User: The target is an aldolase from Alphaproteobacteria.

Target sequence: MSTFDDRERAHESKFALDAELRFKAEARRNRLLGEWAAGLLGKTGDEARTYALTVVSSDFDEPGEEDVFRKISADLAGKADEATIRARMAECRAEARRQILEEI

Starting nanobody, numbered sequentially along its chain: QVQLVESGGGVVQPGRSLRLSCAASGFTSKYYRMGWYRQAPGKQRELVASIRGSKGRKNYADSVKGRFTISRDNSKNTMYLQMNSLKPEDTAVYYCARFEITDTGEITIKVYWGQGTQVTVSS

The two are predicted to dock like this:
């Protein structure tokens, strides 16, 4: 994944210097992850949005990416394995940073 | 409309204390994080202290750990920063920040800043 890794390194450099951008990217990452997980749970529309809100808000109560991983793993038991979830979390982190940078 | 009003800044000698207050009003979300940031001339705005979650988890920059204390009074919607043993390096404009998640049919991430209060530490 060299192209993905190169893009991620560039985004991390910018976000290391700006706490507001880091916060926005973390929240966006969790929204994207929640939307993906909601799809695997068969949720659509308002149900999917409500589920994604639970993922975004969990970071406000307990810091760290591992707490989000634990929530997603528990919610997706039997629907996705650890490797799939962690790969998706990495994809969501990169995409979130790209989206936030485009919006500024 | 969210409003954040800082107060308590001033000019003090090294070693003295100041207490900053941030009164928040107009917010509509129970999902939020708040913190104090500061910006010295010619430098980027940096985190000083934050408080988040229902448990009130606190985080501090290394440069202020042991000297500064963040707290909140939810009944008054007010956050405080107690600044003890002030140093010239603490001179900056101090900003209150509130980070909200709102849901009005779409999940929205909003960041609000106060206007700032000046803290100057000089002999």
């Amino acid at each position: 994944m060299s192209t993905f890794d190169d893009r991620e390194r560039a985004h991390e450099s910018k976000f290391a210097l700006d706490a507001e951008l880091r916060f926005k990217a973390e929240a966006r990452r969790n929204r994207l992850l929640g939307e993906w997980a909601a799809g695997l749970l068969g949720k659509t529309g308002d149900e999917a949005r409500t589920y994604a809100l639970t993922v975004v808000s969990s970071d406000f109560d307990e810091p760290g990416e591992e707490d989000v991983f634990r929530k997603i793993s528990a919610d997706l038991a039997g629907k996705a394995d650890e490797a799939t979830i962690r790969a998706r979390m990495a994809e969501c982190r990169a995409e979130a940073r790209r989206q936030i940078l485009e919006e500024i | 409309q969210v409003q954040l009003v800082e107060s308590g800044g001033g000019v003090v000698q090294p070693g003295r204390s100041l207490r900053l207050s941030c009164a928040a009003s107009g917010f509509t979300s129970k999902y939020y994080r708040m913190g104090w940031y500061r910006q010295a001339p010619g430098k980027q705005r940096e985190l000083v202290a934050s408080i988040r979650g229902s448990k009130g988890r606190k985080n501090y920059a290394d440069s202020v750990k042991g000297r500064f204390t963040i707290s909140r009074d939810n009944s008054k919607n007010t956050m405080y920063l107690q600044m003890n043993s002030l140093k010239p390096e603490d001179t900056a404009v101090y900003y209150c920040a509130r980070f909200e998640i709102t849901d009005t049919g779409e999940i929205t991430i909003k960041v609000y800043w106060g206007q700032g209060t000046q803290v100057t530490v000089s002999s």

Expert: All structures and outcomes here are computed rather than measured, based on predictions of the binding interface.

User: What does Y31H do in the binder's CDR1?

Expert: Predicted affinity is essentially unchanged, so the starting design remains the running best. Tyr31 rests against target Leu53 and Ser57, whereas the smaller histidine only grazes target Ser57 and Phe60. Binder Gly105 also loses its backbone hydrogen bond to target Arg49, at no evident cost.

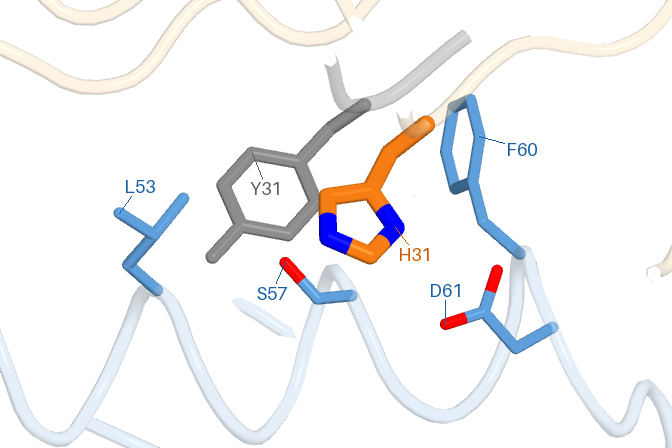
Y31H, with the old side chain gray, the new one orange, and target Leu53, Ser57, Phe60 and Asp61 blue. Dashes in these pictures mark polar contacts in a single prediction; the text goes by what most predictions agree on, which may be fewer bonds.

User: What about F99W/I107Y in CDR3?

Expert: The calculation disfavors this mutant. Binder Phe99 lies against target Glu20 and Phe23, and Ile107 against target Arg31, Arg49, Ala52 and Leu53. The mutant cannot be placed reliably, so crowding by either larger side chain is only a guess.

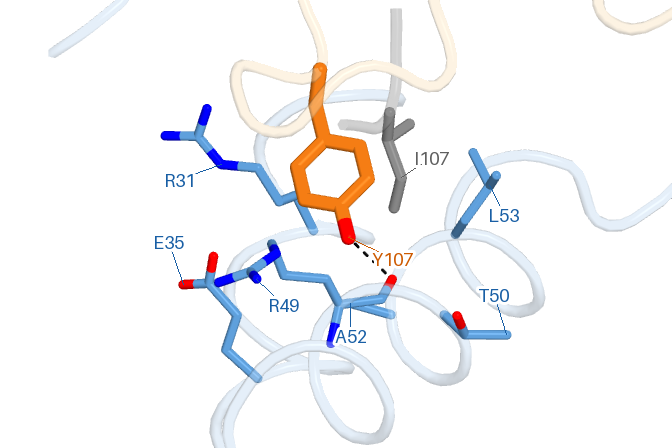
I107Y with target Arg31, Arg49, Ala52 and Leu53.

User: And R33L/F99M, in CDR1 and CDR3?

Expert: By the model, it is about as likely to bind as the running best, and it is not kept. Leu33 retains arginine's contact with target Phe23 but not Phe60, while Met99 still meets target Glu20 and Phe23. Hydrophobic replacements appear tolerable in this setting.

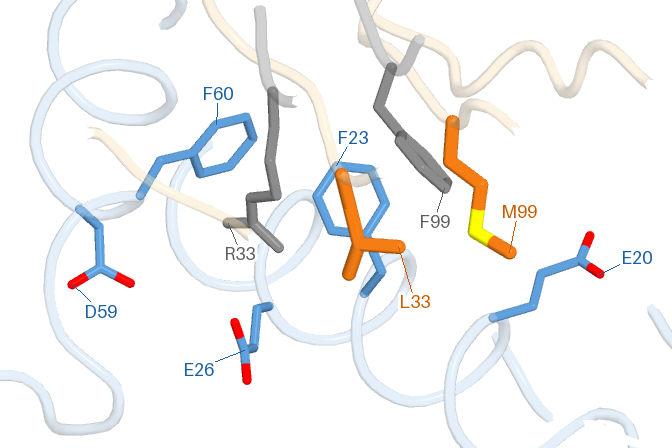
R33L and F99M with target Glu20, Phe23 and Phe60.

User: How does S54R/I109V fare, in CDR2 and CDR3?

Expert: Predicted affinity increases, making this the running best. Ser54's backbone hydrogen bond to target Asp61 disappears, and Arg54 finds no lasting partner. At binder position 109, the shorter valine keeps target Phe23 and trades Ala27 for Lys24. It may fit that helix better, but the contacts do not establish which substitution helps.

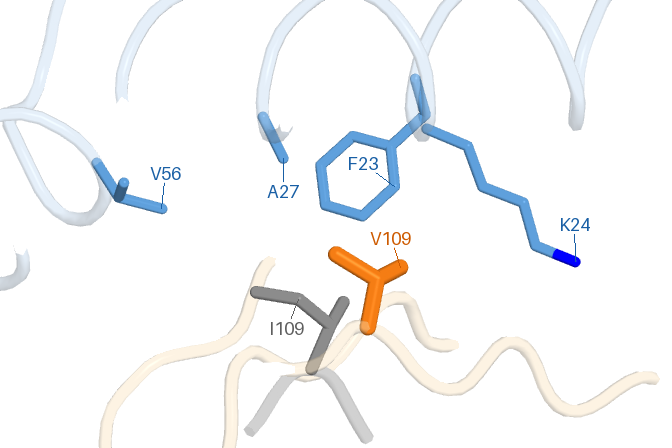
I109V with target Phe23, Lys24 and Ala27.

User: What happens with I107V in CDR3?

Expert: The mutant is less likely to bind, by the model. Ile107 nestles among target Arg31, Arg49, Ala52 and Leu53, with a backbone hydrogen bond to Arg31. Valine keeps only the packing against Arg31, suggesting that it is too short to span this patch.

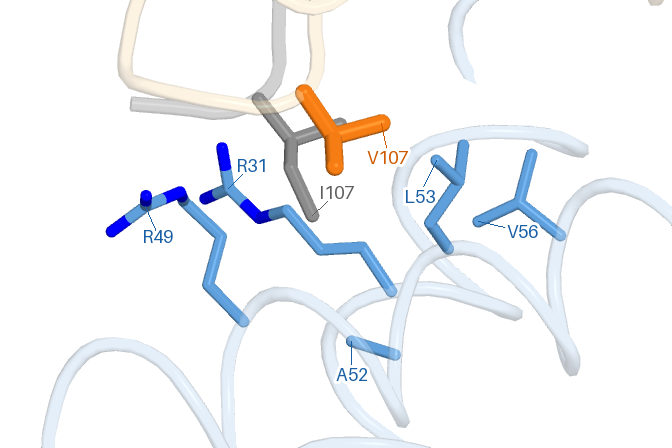
I107V with target Arg31, Arg49, Ala52 and Leu53.

User: And I101W, in the same loop?

Expert: Predicted affinity decreases. Ile101 touches target Val56, and tryptophan extends to Phe23 and Ser57 as well, but binder Ile107 loses target Arg49. The bulky ring may unsettle the rest of the loop.

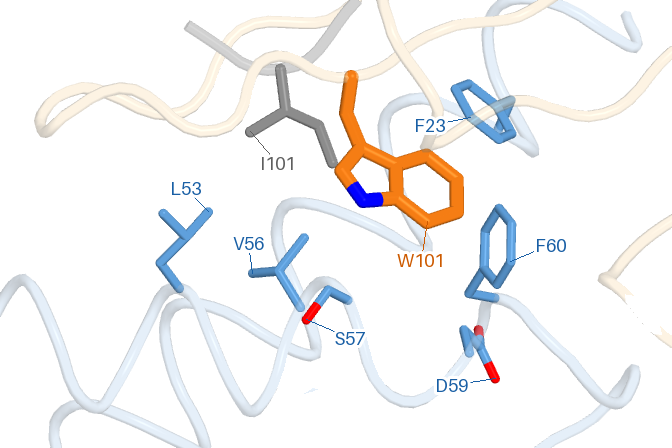
I101W with target Phe23, Val56 and Ser57.

User: What about R57S/I101L, in CDR2 and CDR3?

Expert: It is disfavored by the calculation. Arg57 only brushes target Asp61, whereas serine hydrogen-bonds to that residue's backbone. Leu101 spreads beyond target Val56 to Leu53, Ser57 and Phe60, while binder Tyr31 loses Leu53. These changes are mostly gains and do not readily explain the result.

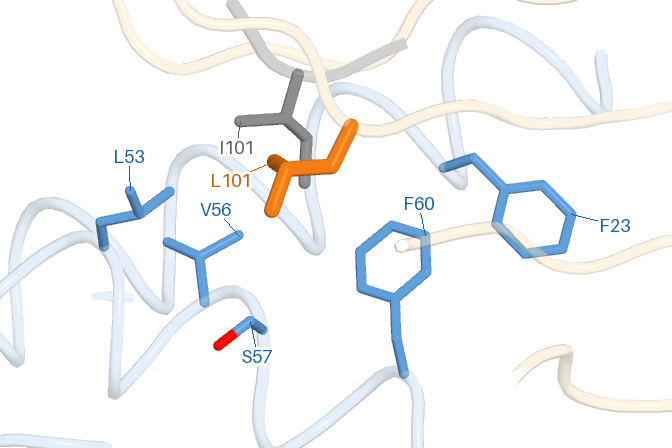
I101L with target Leu53, Val56, Ser57 and Phe60.

User: How does F99D/D103H in CDR3 compare?

Expert: Predicted affinity decreases sharply, and the model finds no dependable placement. The mutant removes both Phe99's ring from target Phe23 and Asp103's salt bridge with target Arg49. A carboxylate is plausibly a poor partner for an aromatic surface, though either substitution could be responsible.

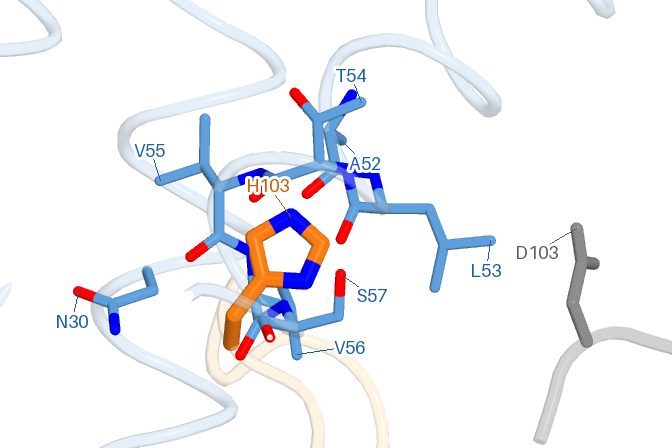
D103H, overlaid on the earlier design's pose, with target Ala52, Leu53, Val56 and Ser57.

User: What does D103G do alone?

Expert: The calculation disfavors it. The salt bridge from binder Asp103 to target Arg49 gives way to a backbone hydrogen bond. Glycine has no side chain to lay against the target and may also loosen CDR3.

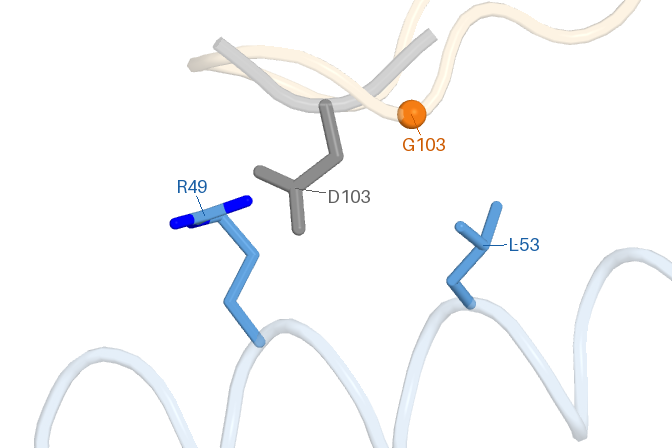
D103G with target Arg49 and Leu53.

User: What about Y31H on the S54R/I109V background?

Expert: Predicted affinity increases greatly, and this becomes the running best. Tyr31 touches target Leu53 and Ser57, while His31 keeps Ser57 and hydrogen-bonds to target Asp61, a natural partner for an imidazole ring. Binder Arg33 gains a hydrogen bond to the backbone of target Phe60, and binder Glu106 a salt bridge with target Arg28. The same substitution is neutral in the starting design, so S54R/I109V presumably positions the loops to make use of it.

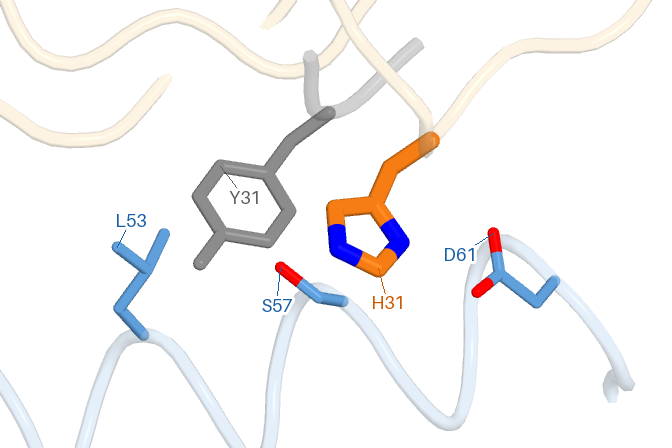
Y31H with target Leu53, Ser57 and Asp61.

User: And H31Y/I101L, in CDR1 and CDR3?

Expert: By the model, this mutant is far less likely to bind. Tyrosine keeps target Ser57 but loses the hydrogen bond to Asp61, and the bonds just gained by binder Arg33 and Glu106 vanish, although other salt bridges form. Leu101 adds target Ser57 to Val56 and Phe60. The preceding mutant points to the loss of His31 as a cause, but leucine may contribute.

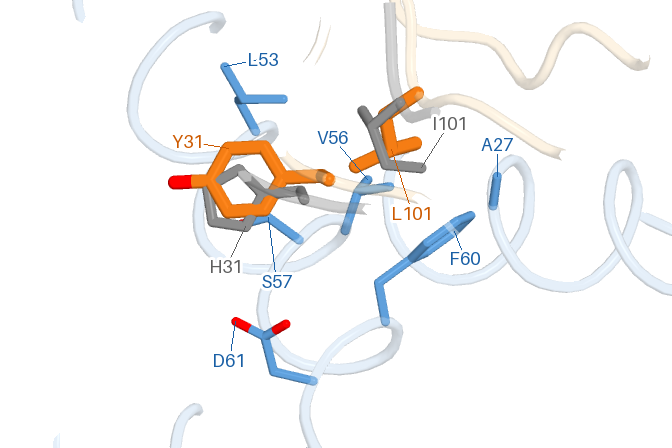
H31Y and I101L with target Val56, Ser57, Phe60 and Asp61.

User: What comes of E100D/T108D in CDR3?

Expert: Predicted affinity decreases. Binder Glu100 and Thr108 merely skim target Phe60 and Lys24, respectively. Asp100 has no consistent partner, while Asp108 forms a salt bridge with target Arg28. Binder Glu106 loses its own bridge to Arg28, and Asp103 its bridge to target Arg49, so the added charge may displace existing pairings.

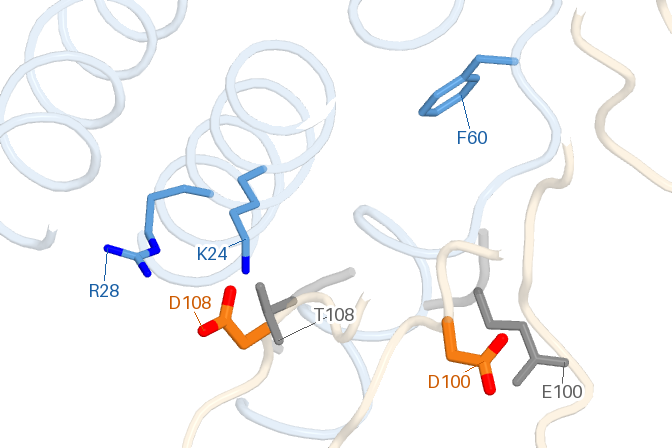
E100D and T108D with target Lys24, Arg28 and Phe60.

User: And D103P/V111F, also in CDR3?

Expert: The calculation strongly disfavors it. Proline gives up the salt bridge to target Arg49 and scarcely reaches Leu53. Phe111 extends beyond valine's contact with target Glu20 to Phe23 and Lys24. The binder moves, breaking the hydrogen bonds from His31 to target Asp61 and from Arg33 to target Phe60. Either proline's rigidity or the added bulk could drive that movement.

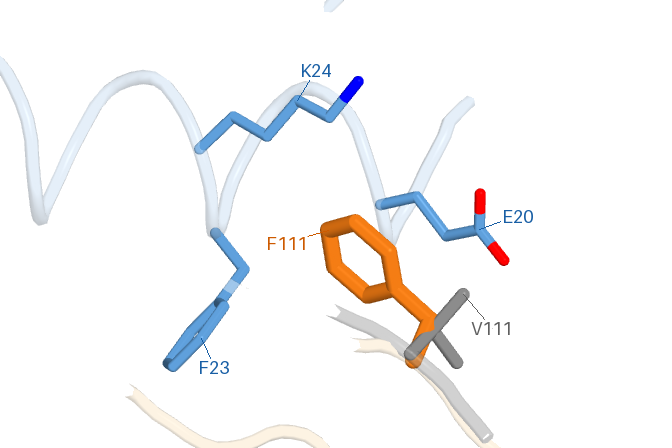
V111F with target Glu20, Phe23 and Lys24.

User: How does R52F/D103T fare, in CDR2 and CDR3?

Expert: It is favored by the calculation and becomes the running best. Phe52 lies against target Pro63 as arginine does, and aromatic rings generally suit proline. Thr103 exchanges the salt bridge with target Arg49 for a backbone hydrogen bond and adds contact with target Leu53. That bridge is thus dispensable here, although neither substitution can be credited alone.

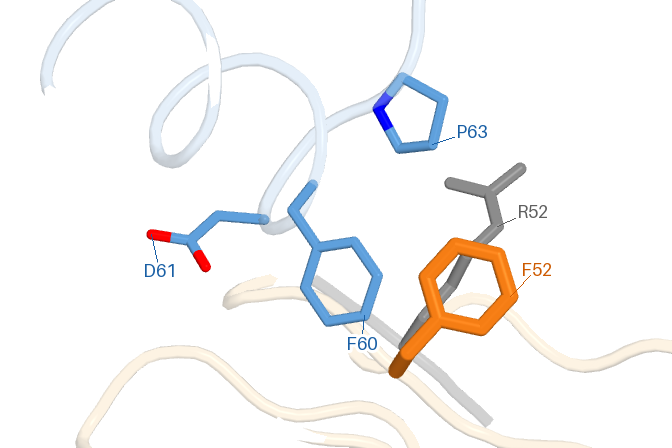
R52F with target Phe60, Asp61 and Pro63.

User: What about R33I/I101L, in CDR1 and CDR3?

Expert: Predicted affinity decreases steeply. Arg33 lies along target Phe23 and Phe60, forms a salt bridge with Glu26, and hydrogen-bonds to the backbones of Asp59 and Phe60. Isoleucine preserves only the nonpolar contacts. Leu101 again adds target Ser57, and binder His31 loses target Asp61. Arginine's missing polar bonds are a plausible cause, but leucine's share is unknown.

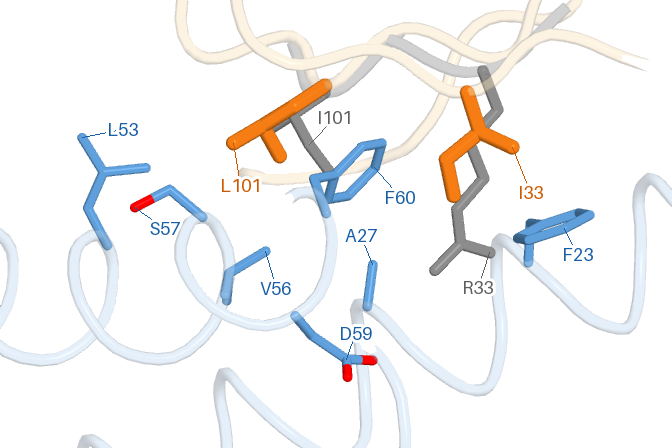
R33I and I101L with target Phe23, Val56, Ser57, Asp59 and Phe60.

User: What does G105W/T108W do in CDR3?

Expert: The mutant is much less likely to bind, by the model. Trp105 moves glycine's backbone hydrogen bond from target Arg49 to Arg31 and touches both, along with Glu35 and Ala52. Trp108 loses threonine's faint contact with target Lys24. The binder settles differently, separating His31 from target Asp61 and breaking Arg33's bond to target Asp59. Making room for the rings may pull CDR1 out of place.

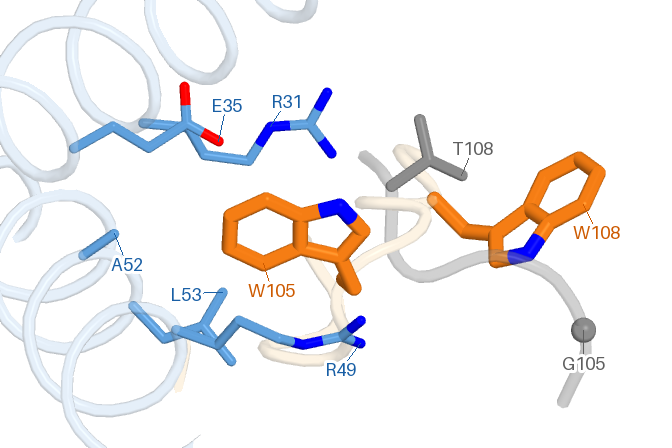
G105W and T108W, with the old binder overlaid on the new pose, beside target Arg31, Glu35, Arg49 and Ala52.

User: And R33W alone, in CDR1?

Expert: It is heavily disfavored by the calculation. Tryptophan keeps target Phe23 but loses arginine's links to Glu26, Asp59 and Phe60. The binder repositions, with His31 leaving target Asp61 and Phe52 leaving target Pro63. Arginine's polar network seems important in this background, and its absence from the starting design may explain why R33L/F99M is tolerated there.

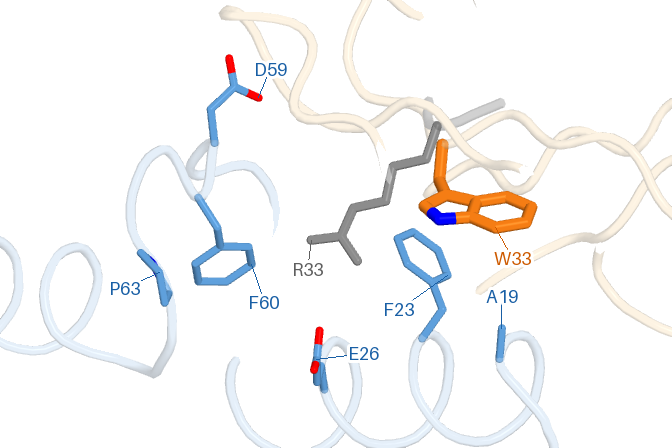
R33W with target Phe23, Glu26, Asp59 and Phe60.

User: How about I101H in CDR3?

Expert: Predicted affinity decreases by a wide margin. Histidine keeps isoleucine's contacts with target Val56 and Phe60 and adds a hydrogen bond to Ser57, but binder His31 loses both target Ser57 and Asp61. The polar ring may compete with His31 while suiting the hydrophobic patch less well.

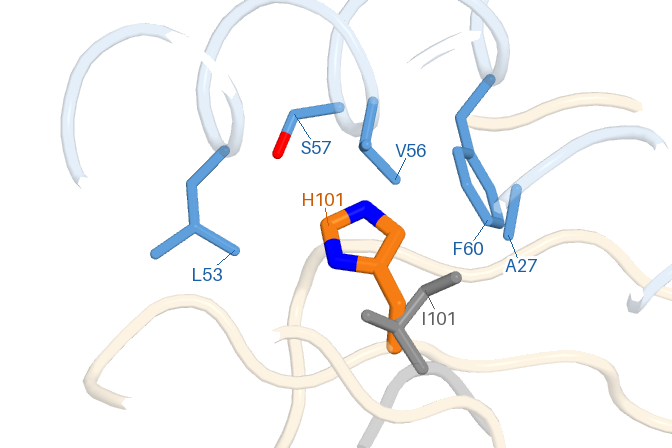
I101H with target Val56, Ser57 and Phe60.

User: What happens with R57S/F99I, in CDR2 and CDR3?

Expert: The model rates it far less likely to bind. Ser57 of the binder meets target Pro63 more fully than arginine does. Phe99 covers target Ala19, Glu20 and Phe23, whereas isoleucine touches Phe23 and Phe60, and binder His31 again loses target Asp61. A branched side chain may seat the binder differently, but the two substitutions cannot be separated here.

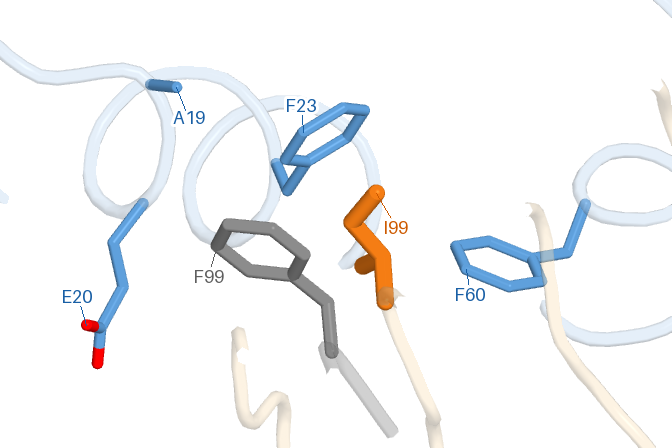
F99I with target Ala19, Glu20, Phe23 and Phe60.

User: Which design is best overall?

Expert: The one carrying Y31H/R52F/S54R/D103T/I109V. Its predicted affinity is far above that of the starting design, and its interface is modelled with confidence.

Its sequence: QVQLVESGGGVVQPGRSLRLSCAASGFTSKHYRMGWYRQAPGKQRELVASIFGRKGRKNYADSVKGRFTISRDNSKNTMYLQMNSLKPEDTAVYYCARFEITTTGEITVKVYWGQGTQVTVSS

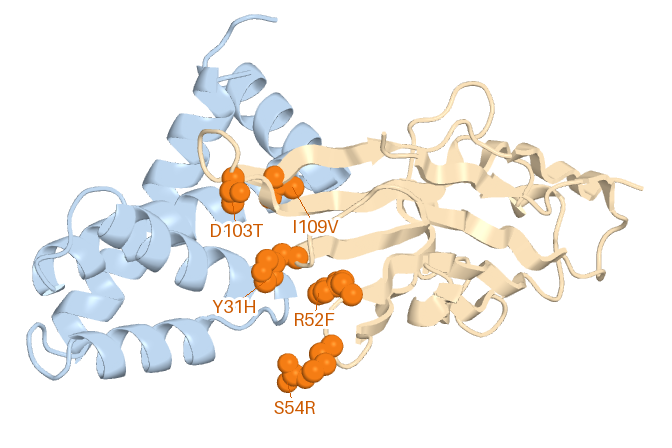
The whole final complex, with the target pale blue, the binder pale orange, and side chains that differ from the start as orange spheres.

User: What does this target want from a binder?

Expert: The predictions favor a polar anchor in CDR1. Binder His31 hydrogen-bonds to target Asp61, a benefit seen only with S54R/I109V present. Binder Arg33 offers a long, positively charged side chain that lies along target Phe23 and Phe60 while reaching Glu26 and the nearby backbone.

In CDR3, they favor closely fitted hydrophobic side chains: Phe99 against target Phe23, Ile101 against target Val56 and Phe60, and Ile107 against target Arg31, Arg49 and Leu53. Binder Val109 and Val111 line the target helix from Glu20 to Lys24, and the acidic binder Glu106 pairs with target Arg28 and Arg31. An aromatic ring at binder position 52, by target Pro63, and threonine at 103, by target Leu53, are favored as a pair.

The calculation disfavors shortening binder Ile107, glycine at 103, tryptophan at 33, and tryptophan or histidine at 101. Paired substitutions that include Leu101, add aspartates or bring large aromatics into CDR3 also fare poorly. Above all, the predictions favor preserving the bonds made by binder His31 and Arg33, since mutants that lose them fall well behind even when they gain contacts elsewhere.